Scientist: A lone cysteine sits just behind the first methionine of our target, a linear amide C-N hydrolase from Staphylococcus. The binder is an 86-residue miniprotein.

The target sequence is MCTSFTFTSQYDTTYLARTMDFAFELKAFPKVIPRNYQWETTYGKTFTFDYGFVGSAMKIDDVMFADGINEKGLSIAILNNNDFATYKPAPASHHINLGPESFIMWLLGTNASISHLKETIGNVRLIDEQNPVLGKTPAFHFIVTDQTGQSIVLVPNGGKLMLKDNPV

The starting binder is GRYFYLTLYANNGRMYTFRFEEDPAEFSEDSSEEEKLRAVARMLAEYAKDDPELRPLAEKMLAARSMEEIERNLIDFLRVYADRRR

Co-folded model of the target and the binder:
Amino acid sequence: MCTSFTFTSQYDTTYLARTMDFAFELKAFPKVIPRNYQWETTYGKTFTFDYGFVGSAMKIDDVMFADGINEKGLSIAILNNNDFATYKPAPASHHINLGPESFIMWLLGTNASISHLKETIGNVRLIDEQNPVLGKTPAFHFIVTDQTGQSIVLVPNGGKLMLKDNPV
Amino acid sequence: GRYFYLTLYANNGRMYTFRFEEDPAEFSEDSSEEEKLRAVARMLAEYAKDDPELRPLAEKMLAARSMEEIERNLIDFLRVYADRRR
Repeated sequence: MCTSFTFTSQYDTTYLARTMDFAFELKAFPKVIPRNYQWETTYGKTFTFDYGFVGSAMKIDDVMFADGINEKGLSIAILNNNDFATYKPAPASHHINLGPESFIMWLLGTNASISHLKETIGNVRLIDEQNPVLGKTPAFHFIVTDQTGQSIVLVPNGGKLMLKDNPV
Repeated sequence: GRYFYLTLYANNGRMYTFRFEEDPAEFSEDSSEEEKLRAVARMLAEYAKDDPELRPLAEKMLAARSMEEIERNLIDFLRVYADRRR
């Protein structure tokens, strides 16, 4: 259904490329989130975003991003062909509790790089939310690339994001 | 029907999106870096087949004999594409 990969040009530009298909009634559209955007998660935690970003958004029930890049060059794409993603049933104190579809908002709005992300991602807890249009929470995983050309794959395991190196 | 999208993010903050009405996929995650770049070139050539401004650039990408040559023409393609969209 969806494919993503990265490549680095000889001019030191890293590209995140992705393909995505949708049923005929859904249309992806570009959406910009500005720097200093005020965001409240489903579970009531608030953020003032450090970084603006742009990405491909869809209106499923609410607006969600499928991929994006922030002003620091951190980029991400959602893939949903992973049978191993699992989530927690409920939020917990002392965590950044997110629905899986909201992870892109947090990642791009609050992180500058993969190195930065490695310091913050341990507090993220992904919560199993029923999607009113899709039904069951999809088994997502994420490919992330930053300005250094590094690429990683993030796989939810019991709501915690397990980091794997992505050689390409 | 389905809509298919190719989206490219350059790590300088730029986004480029192309929509297709038929599945353009000609690569996998296991493809080599060159194979992936040539697949992107083929997708862009299909996108631009009836576009007199973009088609010559896509044809140069397809004819390229090296990744460097593909990349130079890709940069030109994306610049022209972006300039037309504002």

What holds them together?

Colleague: The binder's first strand pairs with the target's backbone from Thr14 to Phe24, while its helices cover the target's Phe5, Phe7 and Thr19. All structures and outcomes here are computed, and no affinity is measured.

Scientist: The first trial is Tyr3Phe in the binder. What happens?

Colleague: Predicted binding is about the same. The binder's Tyr3 makes a backbone hydrogen bond with the target's Phe22 and rests against Phe24, whereas phenylalanine lies against the target's Lys27 instead. The exchange brings no advantage, so the starting design remains the current lead.

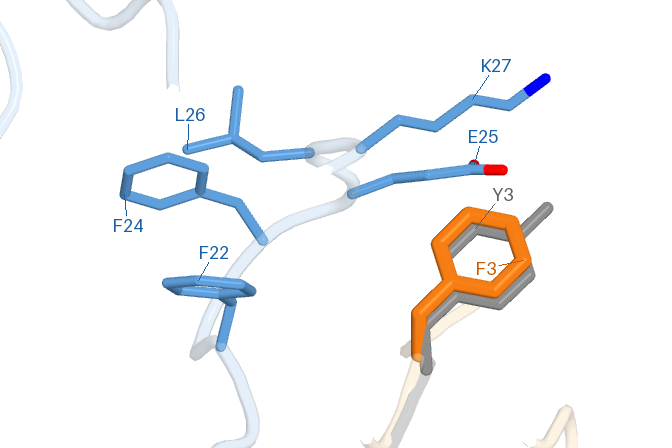
Tyr3Phe beside the target's Phe22, Phe24 and Lys27, with the old side chain gray, the new one orange and target residues blue. These views use one predicted model apiece and draw its polar contacts as dashes; some don't hold up in repeat predictions, and the text doesn't count them.

Scientist: What about Gly1Asn?

Colleague: It ranks about level with the current lead and is not kept. The glycine's backbone hydrogen bond to the target's Phe24 goes, and asparagine only grazes that loop, although the binder's Tyr3 picks up the target's Glu25.

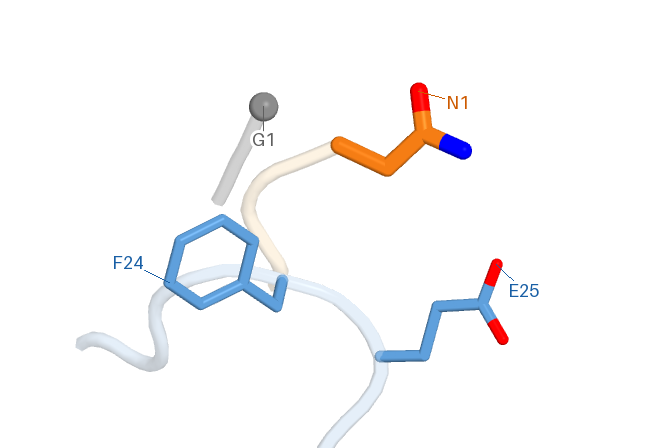
Gly1Asn near the target's Phe24 and Glu25.

Scientist: And Tyr5Pro/Ala10Ile?

Colleague: There is no appreciable predicted change, so the current lead stands. Proline retains a backbone hydrogen bond to the target's Met20 but gives up the tyrosine's contacts with Ala28. The binder's Tyr3 takes those over, which may compensate. Isoleucine meets the target's Tyr15 just as alanine does.

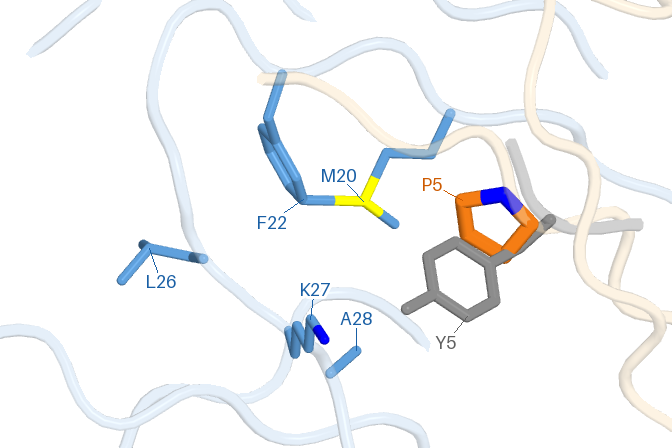
Tyr5Pro with the target's Met20, Phe22 and Ala28.

Scientist: How does Arg19Asn/Leu74Lys fare?

Colleague: It is predicted to bind worse and is dropped. The variant cannot be placed reliably on the target, so its contacts are unknown. In the current lead, the binder's Arg19 lies near the target's similarly charged Lys27, and its Leu74 covers the target's Phe7. A charge on that aromatic patch could be costly, but neither substitution is tested alone.

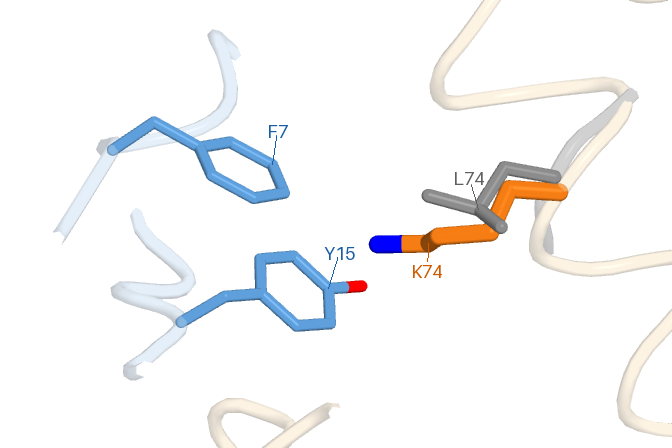
Leu74Lys near the target's Phe7 and Tyr15, with the variant overlaid on the earlier design's pose.

Scientist: What does Arg2Leu do?

Colleague: Predicted affinity hardly moves, and arginine stays. Leucine loses the salt bridge to the target's Asp21 but makes a backbone hydrogen bond with Phe22, and the binder gains contacts elsewhere with the target's Glu25 and Tyr11. The salt bridge seems dispensable in this design.

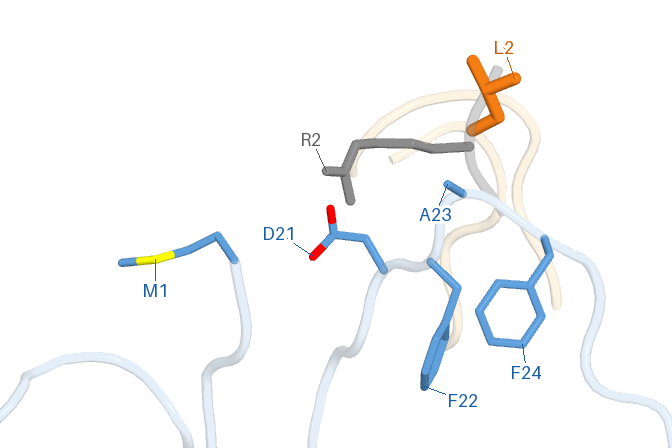
Arg2Leu beside the target's Asp21 and Phe22.

Scientist: Next is Phe4Leu/Lys36His.

Colleague: That gives a large predicted gain and becomes the current lead. The pose shifts. Where Lys36 lies against the target's Phe5, histidine settles against Met1 and Thr19 and hydrogen bonds to the latter. The binder's Glu33 now reaches the target's Thr3, and its Val40 reaches Thr19. Leucine only skims the target's Asp21, which Phe4 contacts more fully.

Histidine's compact ring can both fill space and hydrogen bond, which plausibly suits this partly polar spot. Still, the smaller leucine may help permit the shift, so the credit belongs to the pair.

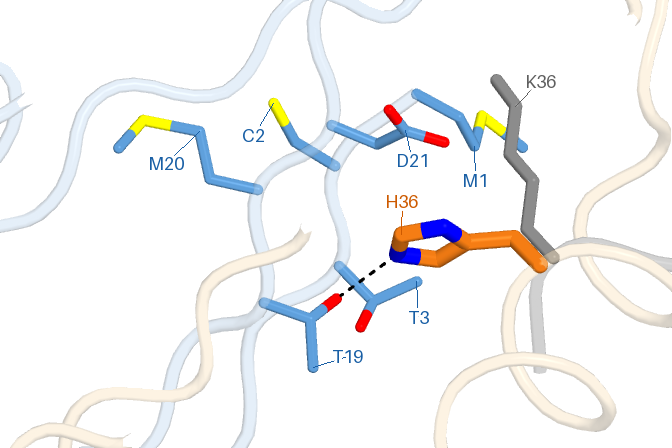
Lys36His near the target's Met1, Cys2 and Thr19, with the old binder overlaid on the new pose.

Scientist: From there, what about Glu22Gln/Glu33Arg?

Colleague: The pair ranks worse and is set aside. Glutamine removes a negative charge near the target's Asp21, which sounds helpful, but finds no stable partner. Arginine largely loses the glutamate's contact with the target's Thr3, and the binder's His36 and Val40 both leave Thr19. I infer that the first helix sits less well, though either substitution could contribute.

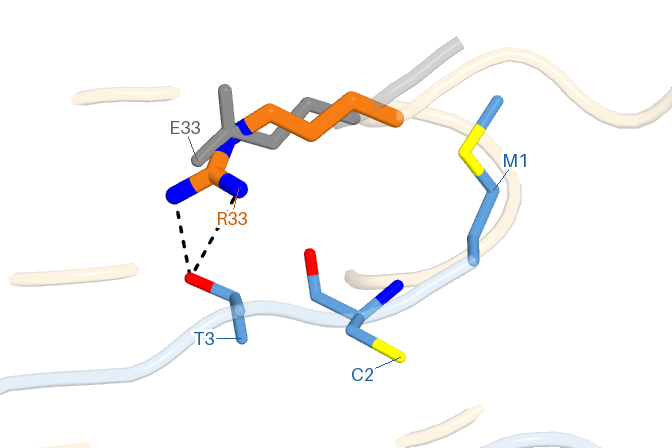
Glu33Arg beside the target's Met1, Cys2 and Thr3.

Scientist: And Thr7Asn?

Colleague: It is predicted to boost binding and is carried forward. Like threonine, asparagine pairs through its backbone with the target's Arg18, but it adds hydrogen bonds to Ser56 and Asp67. Its amide extends farther than threonine's hydroxyl and can both donate and accept, which probably suits these polar partners. The binder's His36 also gains contact with the target's Met20 and Asp21, while hydrogen bonds to the backbone of Phe22 and Ala28 are lost.

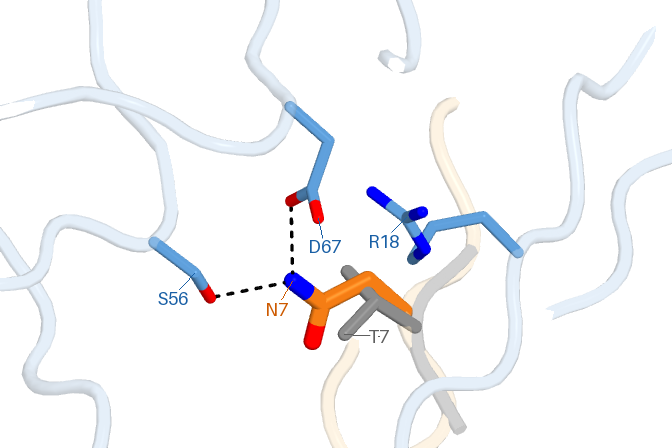
Thr7Asn with the target's Arg18, Ser56 and Asp67.

Scientist: What comes of Thr17Phe?

Colleague: Predicted affinity is higher, making this the current lead. Threonine, on the binder's second strand, has no consistent target contact, whereas phenylalanine reaches the target's Phe29. The binder's Tyr5 and Asn7 close in on that ring too. Burying it in a small cluster likely outweighs the contacts lost with the target's Phe7 and Gly55.

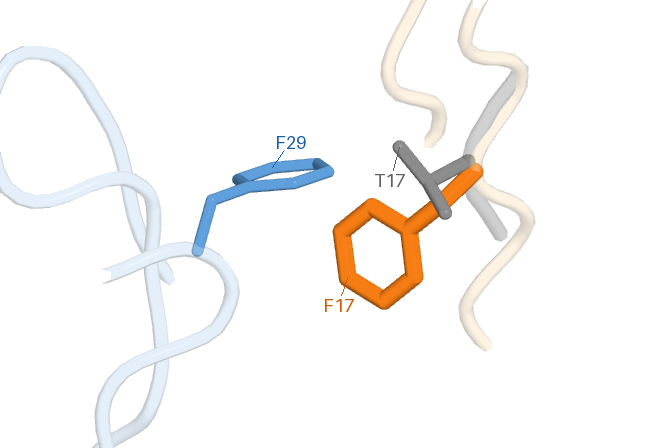
Thr17Phe next to the target's Phe29.

Scientist: How about His36Asn?

Colleague: That is a predicted loss, so histidine stays. In the current lead it nestles among the target's Met1, Cys2, Thr19, Met20 and Asp21, hydrogen bonding to Thr19 and Asp21. Asparagine keeps the Thr19 bond and adds one to Met1's backbone, but it touches Asp21 without bonding and loses most of the snug fit. Hydrogen bonding alone apparently cannot replace the ring.

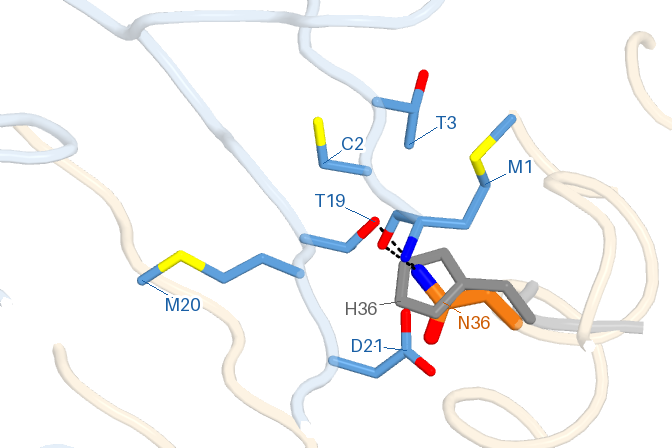
His36Asn among the target's Met1, Cys2, Thr19, Met20 and Asp21.

Scientist: And Leu6Glu/His36Gln?

Colleague: It ranks far worse and is discarded. No dependable pose emerges, so any explanation is tentative. Glutamine removes the ring from the same pocket, while glutamate puts a charge where the binder's Leu6 lightly brushes the target's Arg18 and Thr19. Their effects cannot be separated.

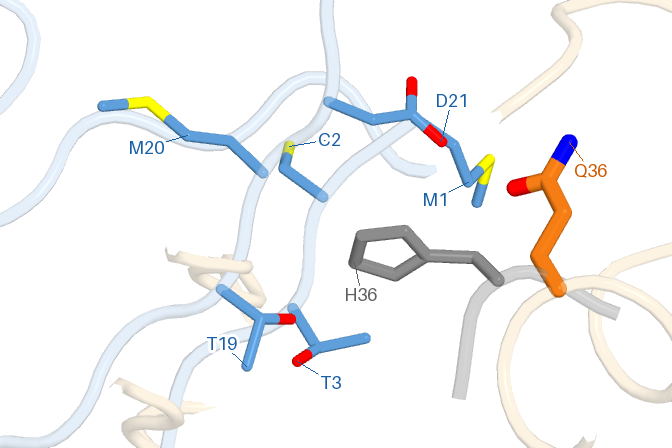
His36Gln near the target's Met1, Thr19 and Asp21, with the variant overlaid on the earlier design's pose.

Scientist: What is the outcome for Ser31Leu/Glu33Leu?

Colleague: A large predicted loss, which leaves the current lead in place. Ser31 only grazes the target's Met1 and Asp21, and its replacement holds no lasting contact. Leu33 lies against the target's Phe5 and Phe7, where glutamate meets Met1 and Thr3. Meanwhile, the binder's Tyr5 and Asn7 leave the target's Phe29, and Asn7 loses its bond to Ser56. The new hydrophobic contact may come at the expense of the wider fit.

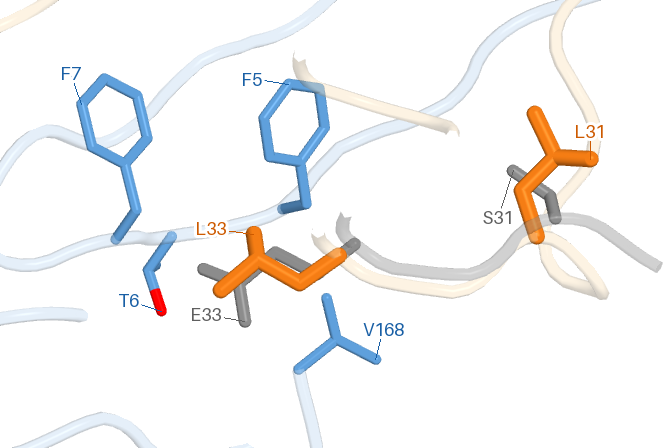
Ser31Leu/Glu33Leu with the target's Phe5 and Phe7, the old binder overlaid on the new pose.

Scientist: Then Glu71Asp/Leu74Phe?

Colleague: This variant is predicted to bind better and takes over as the current lead. Beforehand, both binder residues touch the target's Phe5. The shorter aspartate withdraws, while phenylalanine spans Phe5 and Thr19. Farther along the third helix, the binder's Ala82 meets the target's Phe7 and its Asp83 hydrogen bonds to Gln10's backbone, although Ile75 and Arg79 give up earlier contacts. Broader aromatic coverage and less charge against Phe5 could both help, and the trial does not distinguish them.

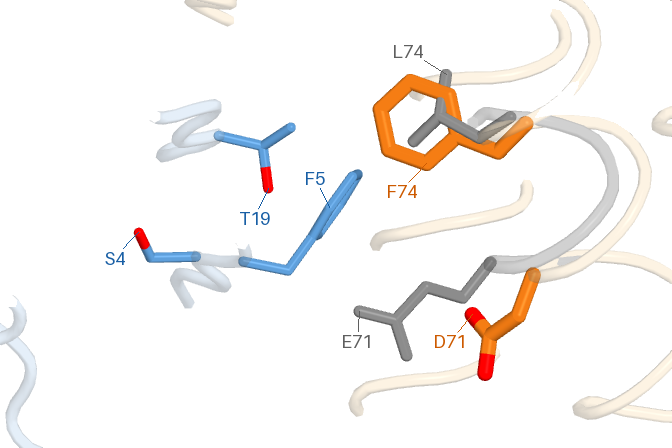
Glu71Asp/Leu74Phe near the target's Phe5 and Thr19.

Scientist: What does Glu33Ile do by itself?

Colleague: It is predicted to diminish binding sharply and is not kept. Isoleucine touches the target's Met1 and Thr3 just as glutamate does, so the local contacts do not explain the drop. Farther away, the binder's Tyr5 and Asn7 again leave the target's Phe29, and the Ser56 bond goes. Glutamate may help set the binder's overall position, perhaps through its charge near the target's amino terminus.

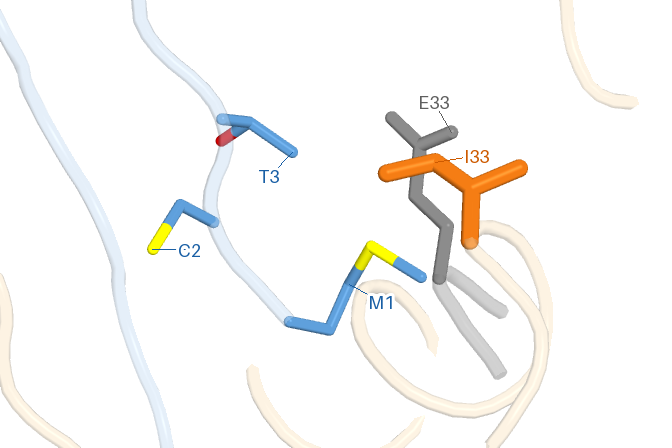
Glu33Ile beside the target's Met1, Cys2 and Thr3.

Scientist: And Glu22Lys/Glu33Ile?

Colleague: Predicted affinity is far lower than the current lead's, so this is rejected too. Neither glutamate nor lysine at binder position 22 holds a target contact. The pose shifts, carrying Ile33 to the target's Phe5 and Phe7, and the binder loses contacts from Arg2 to Asp21, Tyr5 to Phe29 and Leu6 to Thr19. Glu33Ile already gives a large predicted loss alone, and lysine does not rescue it.

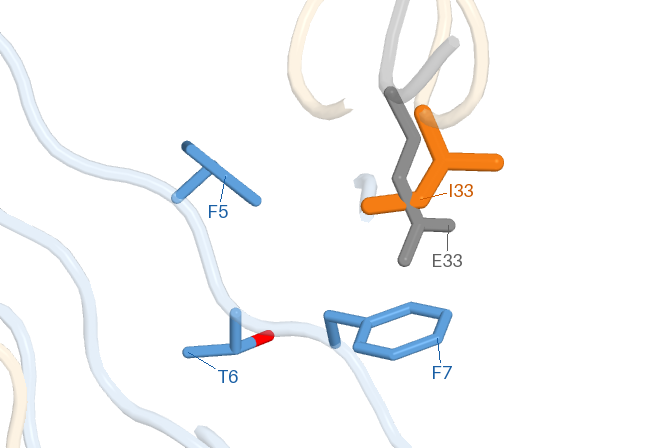
Glu33Ile near the target's Phe5 and Phe7, with the old binder overlaid on the new pose.

Scientist: Which design is best overall?

Colleague: The one carrying Phe4Leu/Thr7Asn/Thr17Phe/Lys36His/Glu71Asp/Leu74Phe. It ranks far better than the start, and its interface is predicted with confidence.

Its sequence is GRYLYLNLYANNGRMYFFRFEEDPAEFSEDSSEEEHLRAVARMLAEYAKDDPELRPLAEKMLAARSMEEIDRNFIDFLRVYADRRR

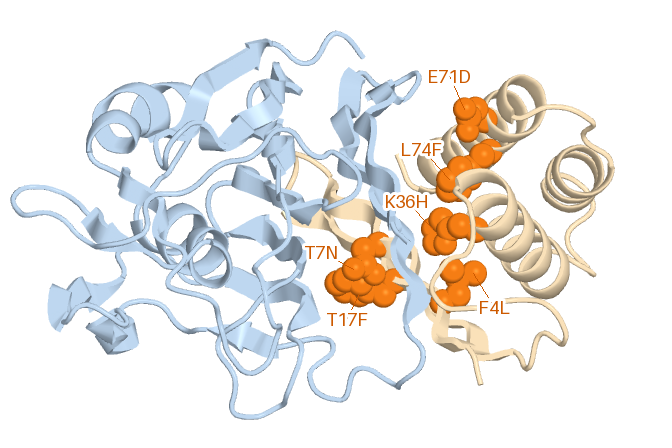
The whole final complex, with the target pale blue, the binder pale orange and side chains that differ from the start as orange spheres.

Scientist: So what does this target want from a binder?

Colleague: The predictions favor a strand paired with the target's backbone from Thr14 to Phe22, with polar side chains where there are partners for them. The binder's Asn7 bonds to the target's Ser56 and Asp67, and its Tyr9, never varied here, also bonds to Asp67. An aromatic ring at binder position 17 suits the target's Phe29. Histidine at position 36 offers both bulk and hydrogen bonds around the target's Met1, Thr19 and Asp21. Phenylalanine at position 74, favored together with Asp71, covers the target's Phe5 and Thr19.

The predictions also favor keeping the binder's Glu33, since every variant replacing it with an aliphatic or positive side chain ranks worse. They argue against trading His36 for an amide and, less certainly, against charges at binder positions 6 and 74. The substitutions tried at the binder's first three positions make little predicted difference.